# Side-chain edits in a minibinder against a Francisella integrase

The target is the catalytic region of an integrase from Francisella.

Target sequence: MYHFEGDTIIGKDHKGAIVTMVDRASRFTILGKSLDRTANSINRILYRASNSYKILTATFDNGKEFAKHKKLTSKTGIKVFFADAYSPWQRGTNENMNRYVRQFIPKGTDFSNISHQYLRKLQIDLNNRPKKCLNYLTPNEVHFEININIESTI

Starting minibinder sequence: MSPRVRRAKKKIAQLLNLARRSATKAIKAKNEEGDEDLSIDFTFVAIIIIDAAIRIAKRMIREEPDSAGDFKKLLKKAKDLKAEVEAN

Every structure and every effect on binding described here is a computed prediction, not a measurement.

## 1. Asp37 to Val

Asp37, in the binder's second helix, rests against target His116 and forms a backbone hydrogen bond with it. With Val in its place, predicted affinity falls, and the starting design remains the reference for comparison. The variant has no reliably modelled pose. One possible cause is that Val, which branches close to the backbone, suits a helix poorly.

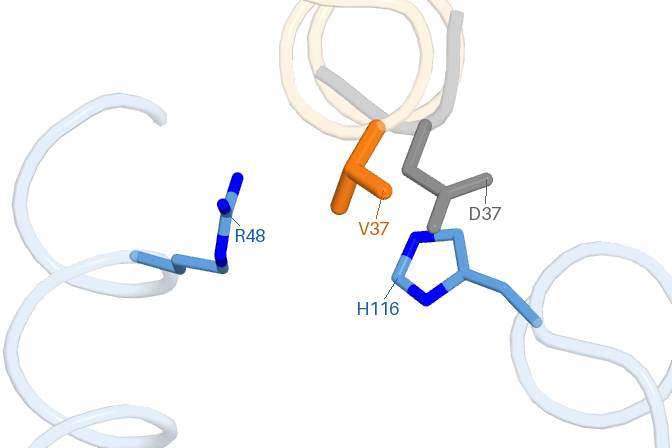
Asp37 to Val near target Arg48 and His116, with the old side chain in gray, the new one in orange and target residues in blue. The close-ups each come from a single predicted structure, whose polar contacts are dashed; the discussion ignores those that don't recur across predictions.

## 2. Phe44 to Trp

Binder Phe44, on helix 2, lies against target Arg120 and Ile124. Enlarging it to Trp leaves predicted affinity about the same, so the reference stands. Trp keeps both partners, and binder Ile40 gains contact with Arg120. The larger ring appears to be tolerated without adding much.

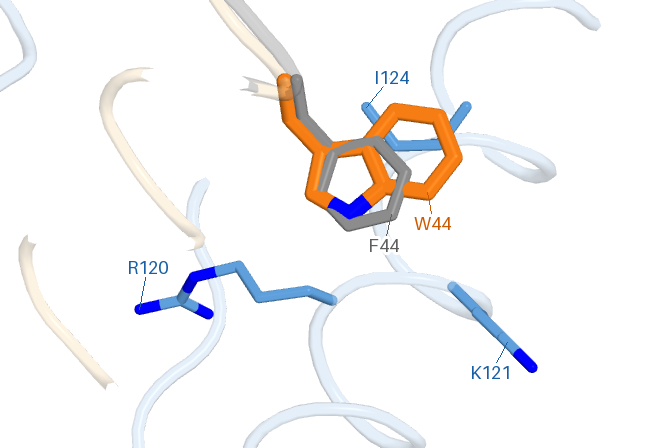
Phe44 to Trp, with target Arg120, Lys121 and Ile124.

## 3. Arg4 to Met and Asp41 to Gln

Binder Arg4, on helix 1, only grazes target Ile150. Asp41, on helix 2, forms a hydrogen bond to target His116 and a salt bridge with target Arg120. The calculation strongly disfavors the paired edits, and neither is kept. No dependable pose emerges. Loss of the salt bridge is a plausible cause, although this trial cannot separate the two edits.

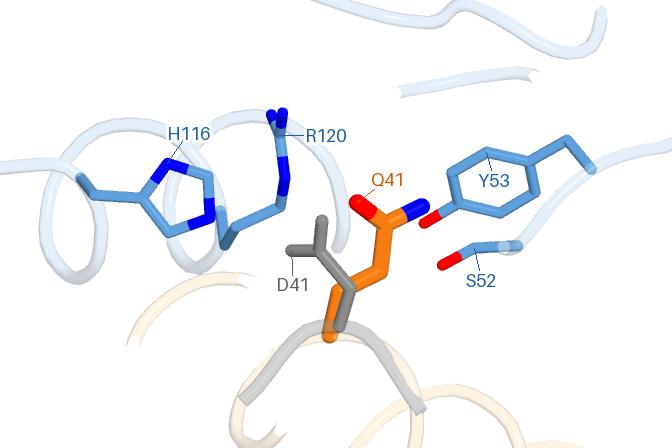
Asp41 to Gln, overlaid on the reference pose, with target Ser52, Tyr53, His116 and Arg120.

## 4. Ile48 to Arg

Ile48, midway along binder helix 2, nestles among target Ile124, Asn140 and Phe144. Predicted affinity falls sharply with Arg, and Ile stays. The variant cannot be placed with confidence, probably because a long, charged side chain is costly to bury in this largely nonpolar site.

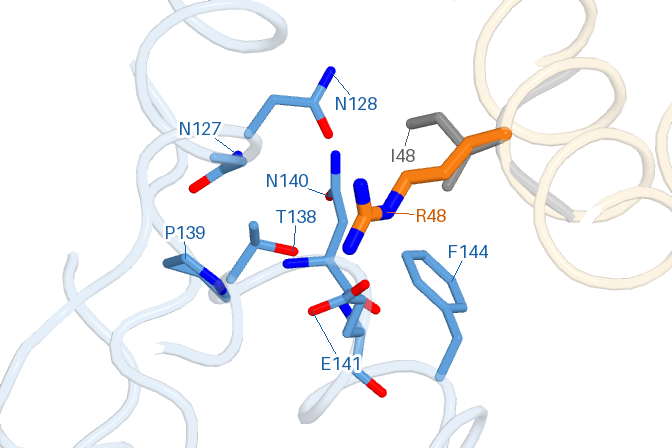
Ile48 to Arg, overlaid on the reference pose, with target residues including Asn128, Asn140 and Phe144.

## 5. Ala8 to Gly

Ala8, on binder helix 1, has no consistent partner on the target. The calculation is essentially indifferent to Gly, and the reference is unchanged. Gly also makes no lasting contact, while binder Ile40 picks up target Arg120. The methyl group of Ala8 seems to matter little for recognition.

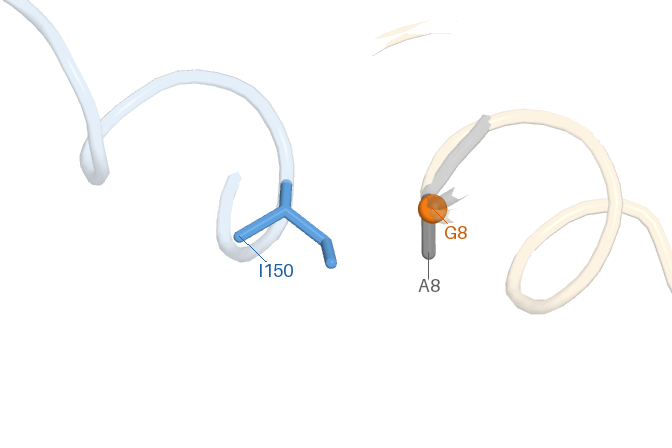
Ala8 to Gly near target Ile150, with the old binder overlaid on the new pose.

## 6. Asp37 to Gln

This edit puts a longer, neutral amide in place of the binder Asp that lies against target His116. Predicted affinity falls, and the edit is dropped. The pose is too uncertain for contacts to explain the result. Gln suits helices well, so helix preference alone cannot account for both this trial and the one with Val.

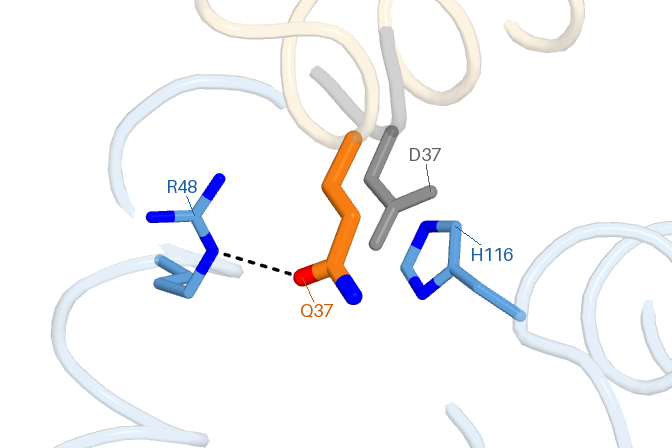
Asp37 to Gln beside target Arg48 and His116.

## 7. Asp41 to Met

Met replaces the binder carboxylate that links target His116 and Arg120. The result is a large fall in predicted affinity, and Asp is retained. No trustworthy pose is found. Met is flexible and hydrophobic, and whatever packing it offers apparently cannot replace the polar bonds.

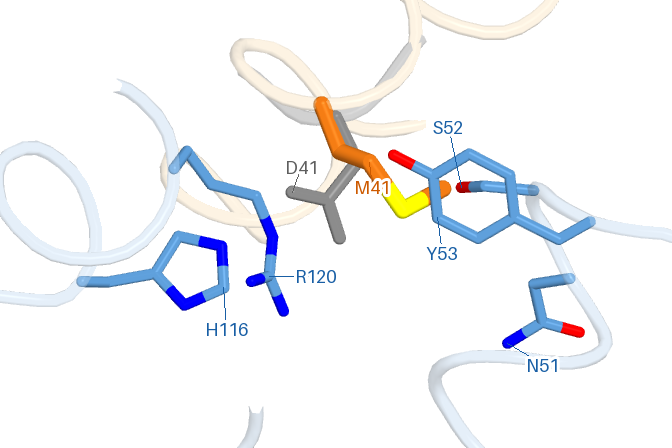
Asp41 to Met, overlaid on the reference pose, with target residues including Tyr53, His116 and Arg120.

## 8. Phe44 to His

The binder's phenyl ring against target Arg120 and Ile124 becomes a smaller, more polar imidazole. The calculation disfavors this edit, leaving the reference as it is. The variant's placement is uncertain, but ring nitrogens may be poorly satisfied beside Ile124 and the hydrocarbon stem of Arg120.

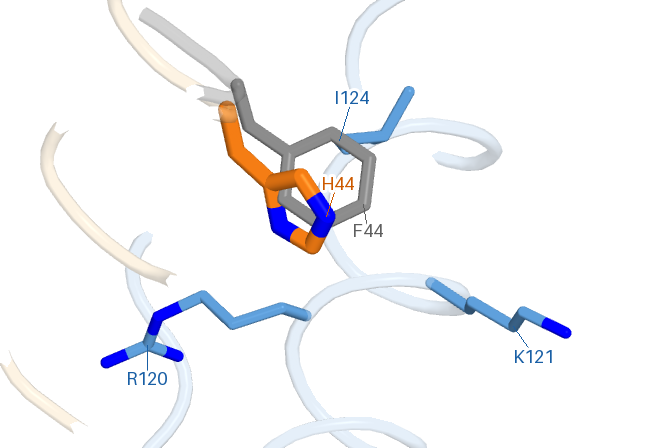
Phe44 to His, with target Arg120, Lys121 and Ile124.

## 9. Asp41 to His

Binder Asp41, the partner of target His116 and Arg120, is exchanged for His. Predicted affinity falls steeply, and the edit is set aside. The model settles on no clear pose. His can form hydrogen bonds, but its bulk and lack of negative charge probably make it a poor partner for Arg120.

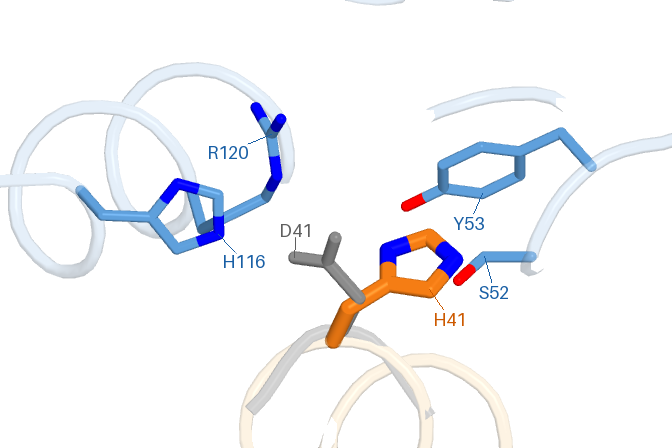
Asp41 to His, overlaid on the reference pose, with target Ser52, Tyr53, His116 and Arg120.

## 10. Asp41 to Gln

Here Gln replaces the binder's acid at target His116 and Arg120 while binder Arg4 is left intact. The single edit is strongly disfavored by the calculation and is not kept. Again there is no reliable pose. This edit alone is thus enough to produce a loss like that in trial 3, which suggests that a longer, neutral amide cannot stand in for the carboxylate.

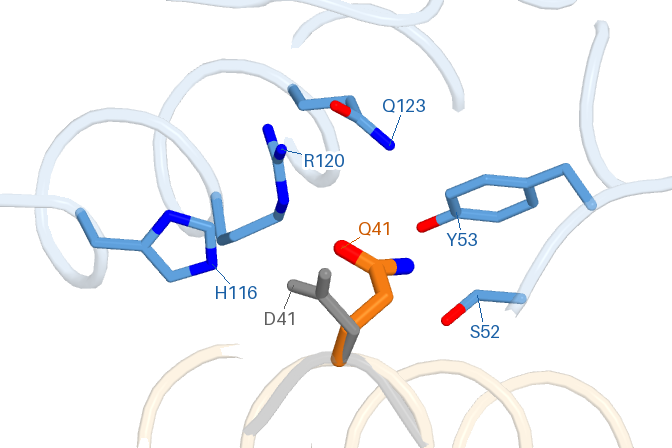
Asp41 to Gln, overlaid on the reference pose, with target residues including His116, Arg120 and Gln123.

## 11. Arg55 to His and Ile56 to Thr

Both residues lie late in binder helix 2, where Arg55 brushes target Glu141 and Ile146, and Ile56 just reaches Ile146. Predicted affinity rises, and the double variant becomes the reference.

His55 now sits against Glu141, and Thr56 forms a hydrogen bond to target Glu145. Elsewhere, binder Lys11 meets target Ile148, and binder Ile40 meets target Gln117 and Arg120. Smaller polar side chains may let the helix seat more closely on this acidic patch, though the gain cannot be assigned to either edit alone.

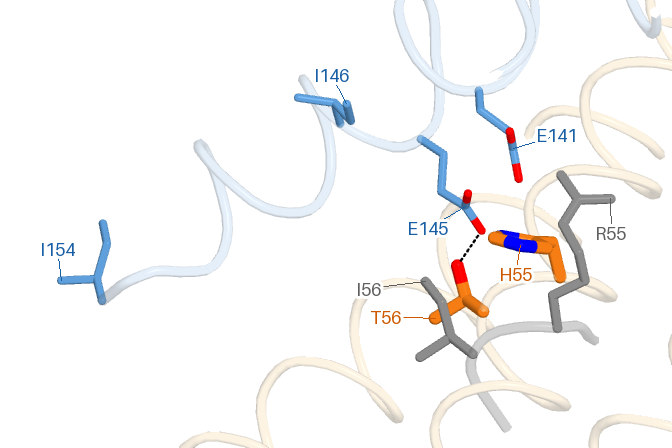
Arg55 to His and Ile56 to Thr, with target Glu141, Glu145, Ile146 and Ile154.

## 12. Asp37 to Leu

In the new reference, binder Asp37 still touches target His116 and makes its backbone hydrogen bond. The calculation favors Leu, which is carried forward.

The hydrogen bond is lost, but Leu lies against both His116 and target Arg48, and the pose shifts. Binder Asp51 forms a hydrogen bond to target Asn128, which His55 also reaches, and binder Ala52 meets target Asn140. The contacts that Lys11 and Ile40 gained in trial 11 disappear. Leu may offer a nonpolar reach that the shorter Val and the polar Gln lack, although those were tried on a different reference.

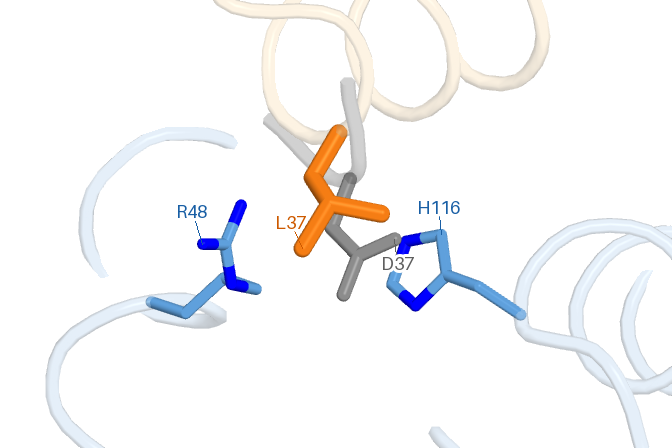
Asp37 to Leu beside target Arg48 and His116.

## 13. Phe44 to Ala

In the shifted pose, binder Phe44 contacts target Gln117, Arg120, Lys121 and Ile124. Trimming it to Ala raises predicted affinity, and this variant takes over as the reference.

Ala still touches Arg120 and Ile124, and binder Ile40 regains Gln117 and Arg120. Removing the ring may allow the helix a closer approach. With Trp neutral and His disfavored on the starting design, nonpolar character seems more important here than an aromatic ring.

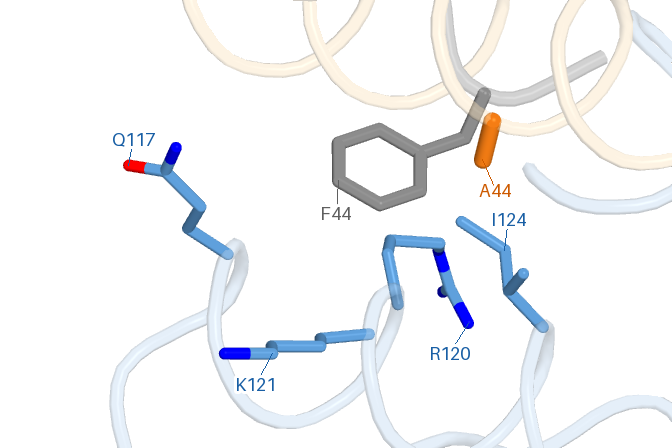
Phe44 to Ala, with target Gln117, Arg120, Lys121 and Ile124.

## 14. Arg4 to Val and Ala52 to Gln

Binder Arg4 now leans on target Ile148 and forms a hydrogen bond to its backbone, while Ala52, on helix 2, abuts target Asn140. Together the edits bring a large fall in predicted affinity, and both are discarded. No credible pose results. Gln may crowd a tight space, Val cannot make the side-chain hydrogen bond of Arg, and either or both could be responsible.

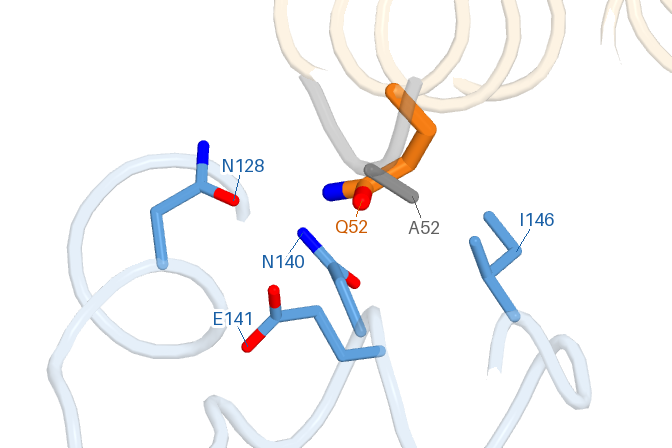
Ala52 to Gln, with target Asn128, Asn140, Glu141 and Ile146.

## 15. His55 to Arg

Binder His55, which lies against target Thr138 and Glu141, reverts to the starting Arg while Thr56 stays. The calculation heavily disfavors the reversion, so His remains. The variant has no well-defined pose. Arg might be expected to pair with Glu141, so the loss suggests that fit matters more than charge at this position in the present reference.

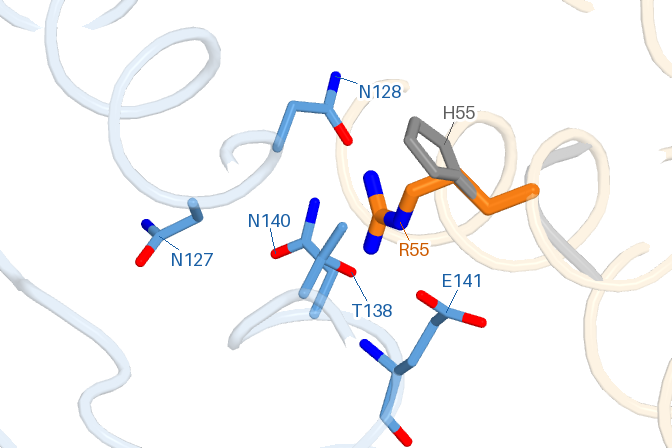
His55 to Arg, overlaid on the reference pose, with target residues including Asn128, Thr138 and Glu141.

## 16. Asp41 to Ile

Binder Asp41 now forms salt bridges with target Arg48 and Arg120 as well as its hydrogen bond to His116. With Ile, predicted affinity falls far, and the reference keeps Asp. The variant cannot be positioned reliably. A nonpolar side chain presumably leaves this basic cluster without its countercharge.

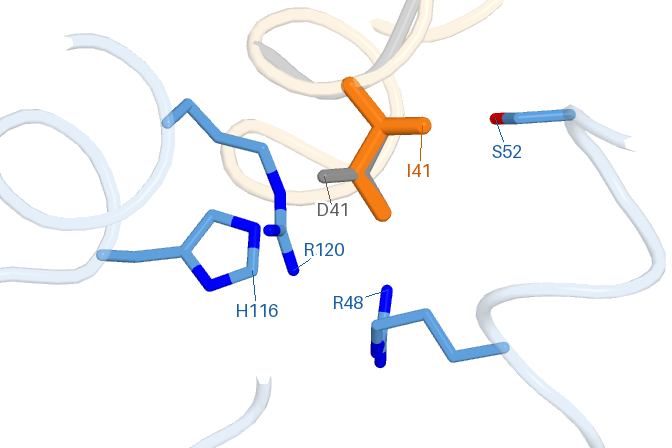
Asp41 to Ile, overlaid on the reference pose, with target Arg48, Ser52, His116 and Arg120.

## 17. Leu15 to Phe

Leu15, on binder helix 1, touches target Ile146. Predicted affinity rises with Phe, and the edit joins the reference.

The ring lies against target Phe144, Glu145 and Ile148. Binder Lys11 trades its contact with Ile146 for a salt bridge with Glu145, and binder Gln14 reaches Ile148, while Asp51 loses its hydrogen bond to target Asn128. The broader side chain probably covers this stretch of target helix more fully.

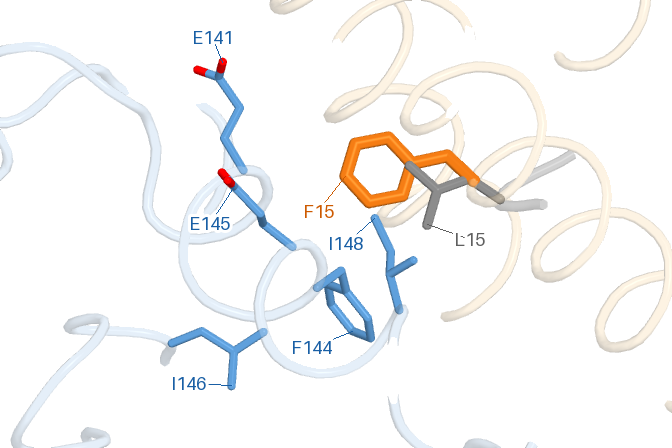
Leu15 to Phe, with target residues including Phe144, Glu145, Ile146 and Ile148.

## The resulting design

The best design of the series is the reference after trial 17, carrying Leu15 to Phe, Asp37 to Leu, Phe44 to Ala, Arg55 to His and Ile56 to Thr. The calculation favors it over the start by a wide margin and models its interface with confidence.

Final sequence: MSPRVRRAKKKIAQFLNLARRSATKAIKAKNEEGDELLSIDFTAVAIIIIDAAIHTAKRMIREEPDSAGDFKKLLKKAKDLKAEVEAN

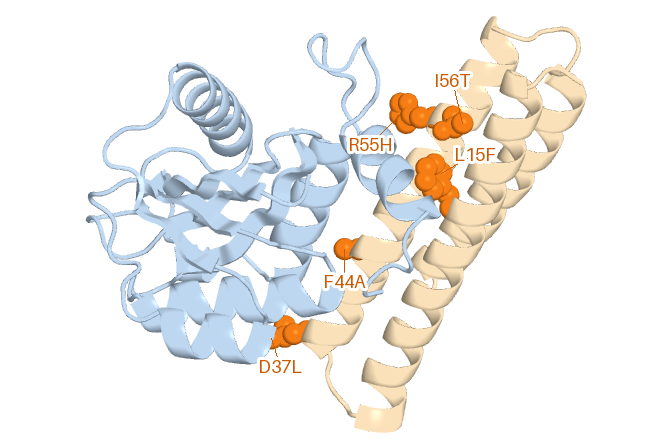
The whole final complex, with the target in pale blue, the binder in pale orange and side chains that differ from the start as orange spheres.

## What this target wants from a binder

The predictions favor a helix with an acidic anchor and a hydrophobic one. Binder Asp41 engages target Arg48, His116 and Arg120, and Gln, Met, His and Ile are all strongly disfavored in its place. Binder Ile48 sits among target Phe28, Ile124, Asn140 and Phe144, where Arg carries a large predicted cost.

Around these anchors, the calculation prefers Leu at binder position 37, against target Arg48 and His116, and a small nonpolar Ala at 44, against target Arg120 and Ile124. At 55 it prefers His, which in the final model touches target Thr138 and Glu141 and forms a hydrogen bond to Asn128. Ala52 and Thr56 belong to the favored design, but neither position is tested alone. On helix 1, Phe15 is favored against target Phe144, Glu145 and Ile148. Nearby, binder Lys11, Arg21 and Arg59 form modelled salt bridges with target Glu145, Glu151 and Glu141, respectively, although no trial tests their worth.

The predictions argue most strongly against removing the acid at 41 or placing Arg at 48 or 55, and less strongly against Val or Gln at 37 and His at 44.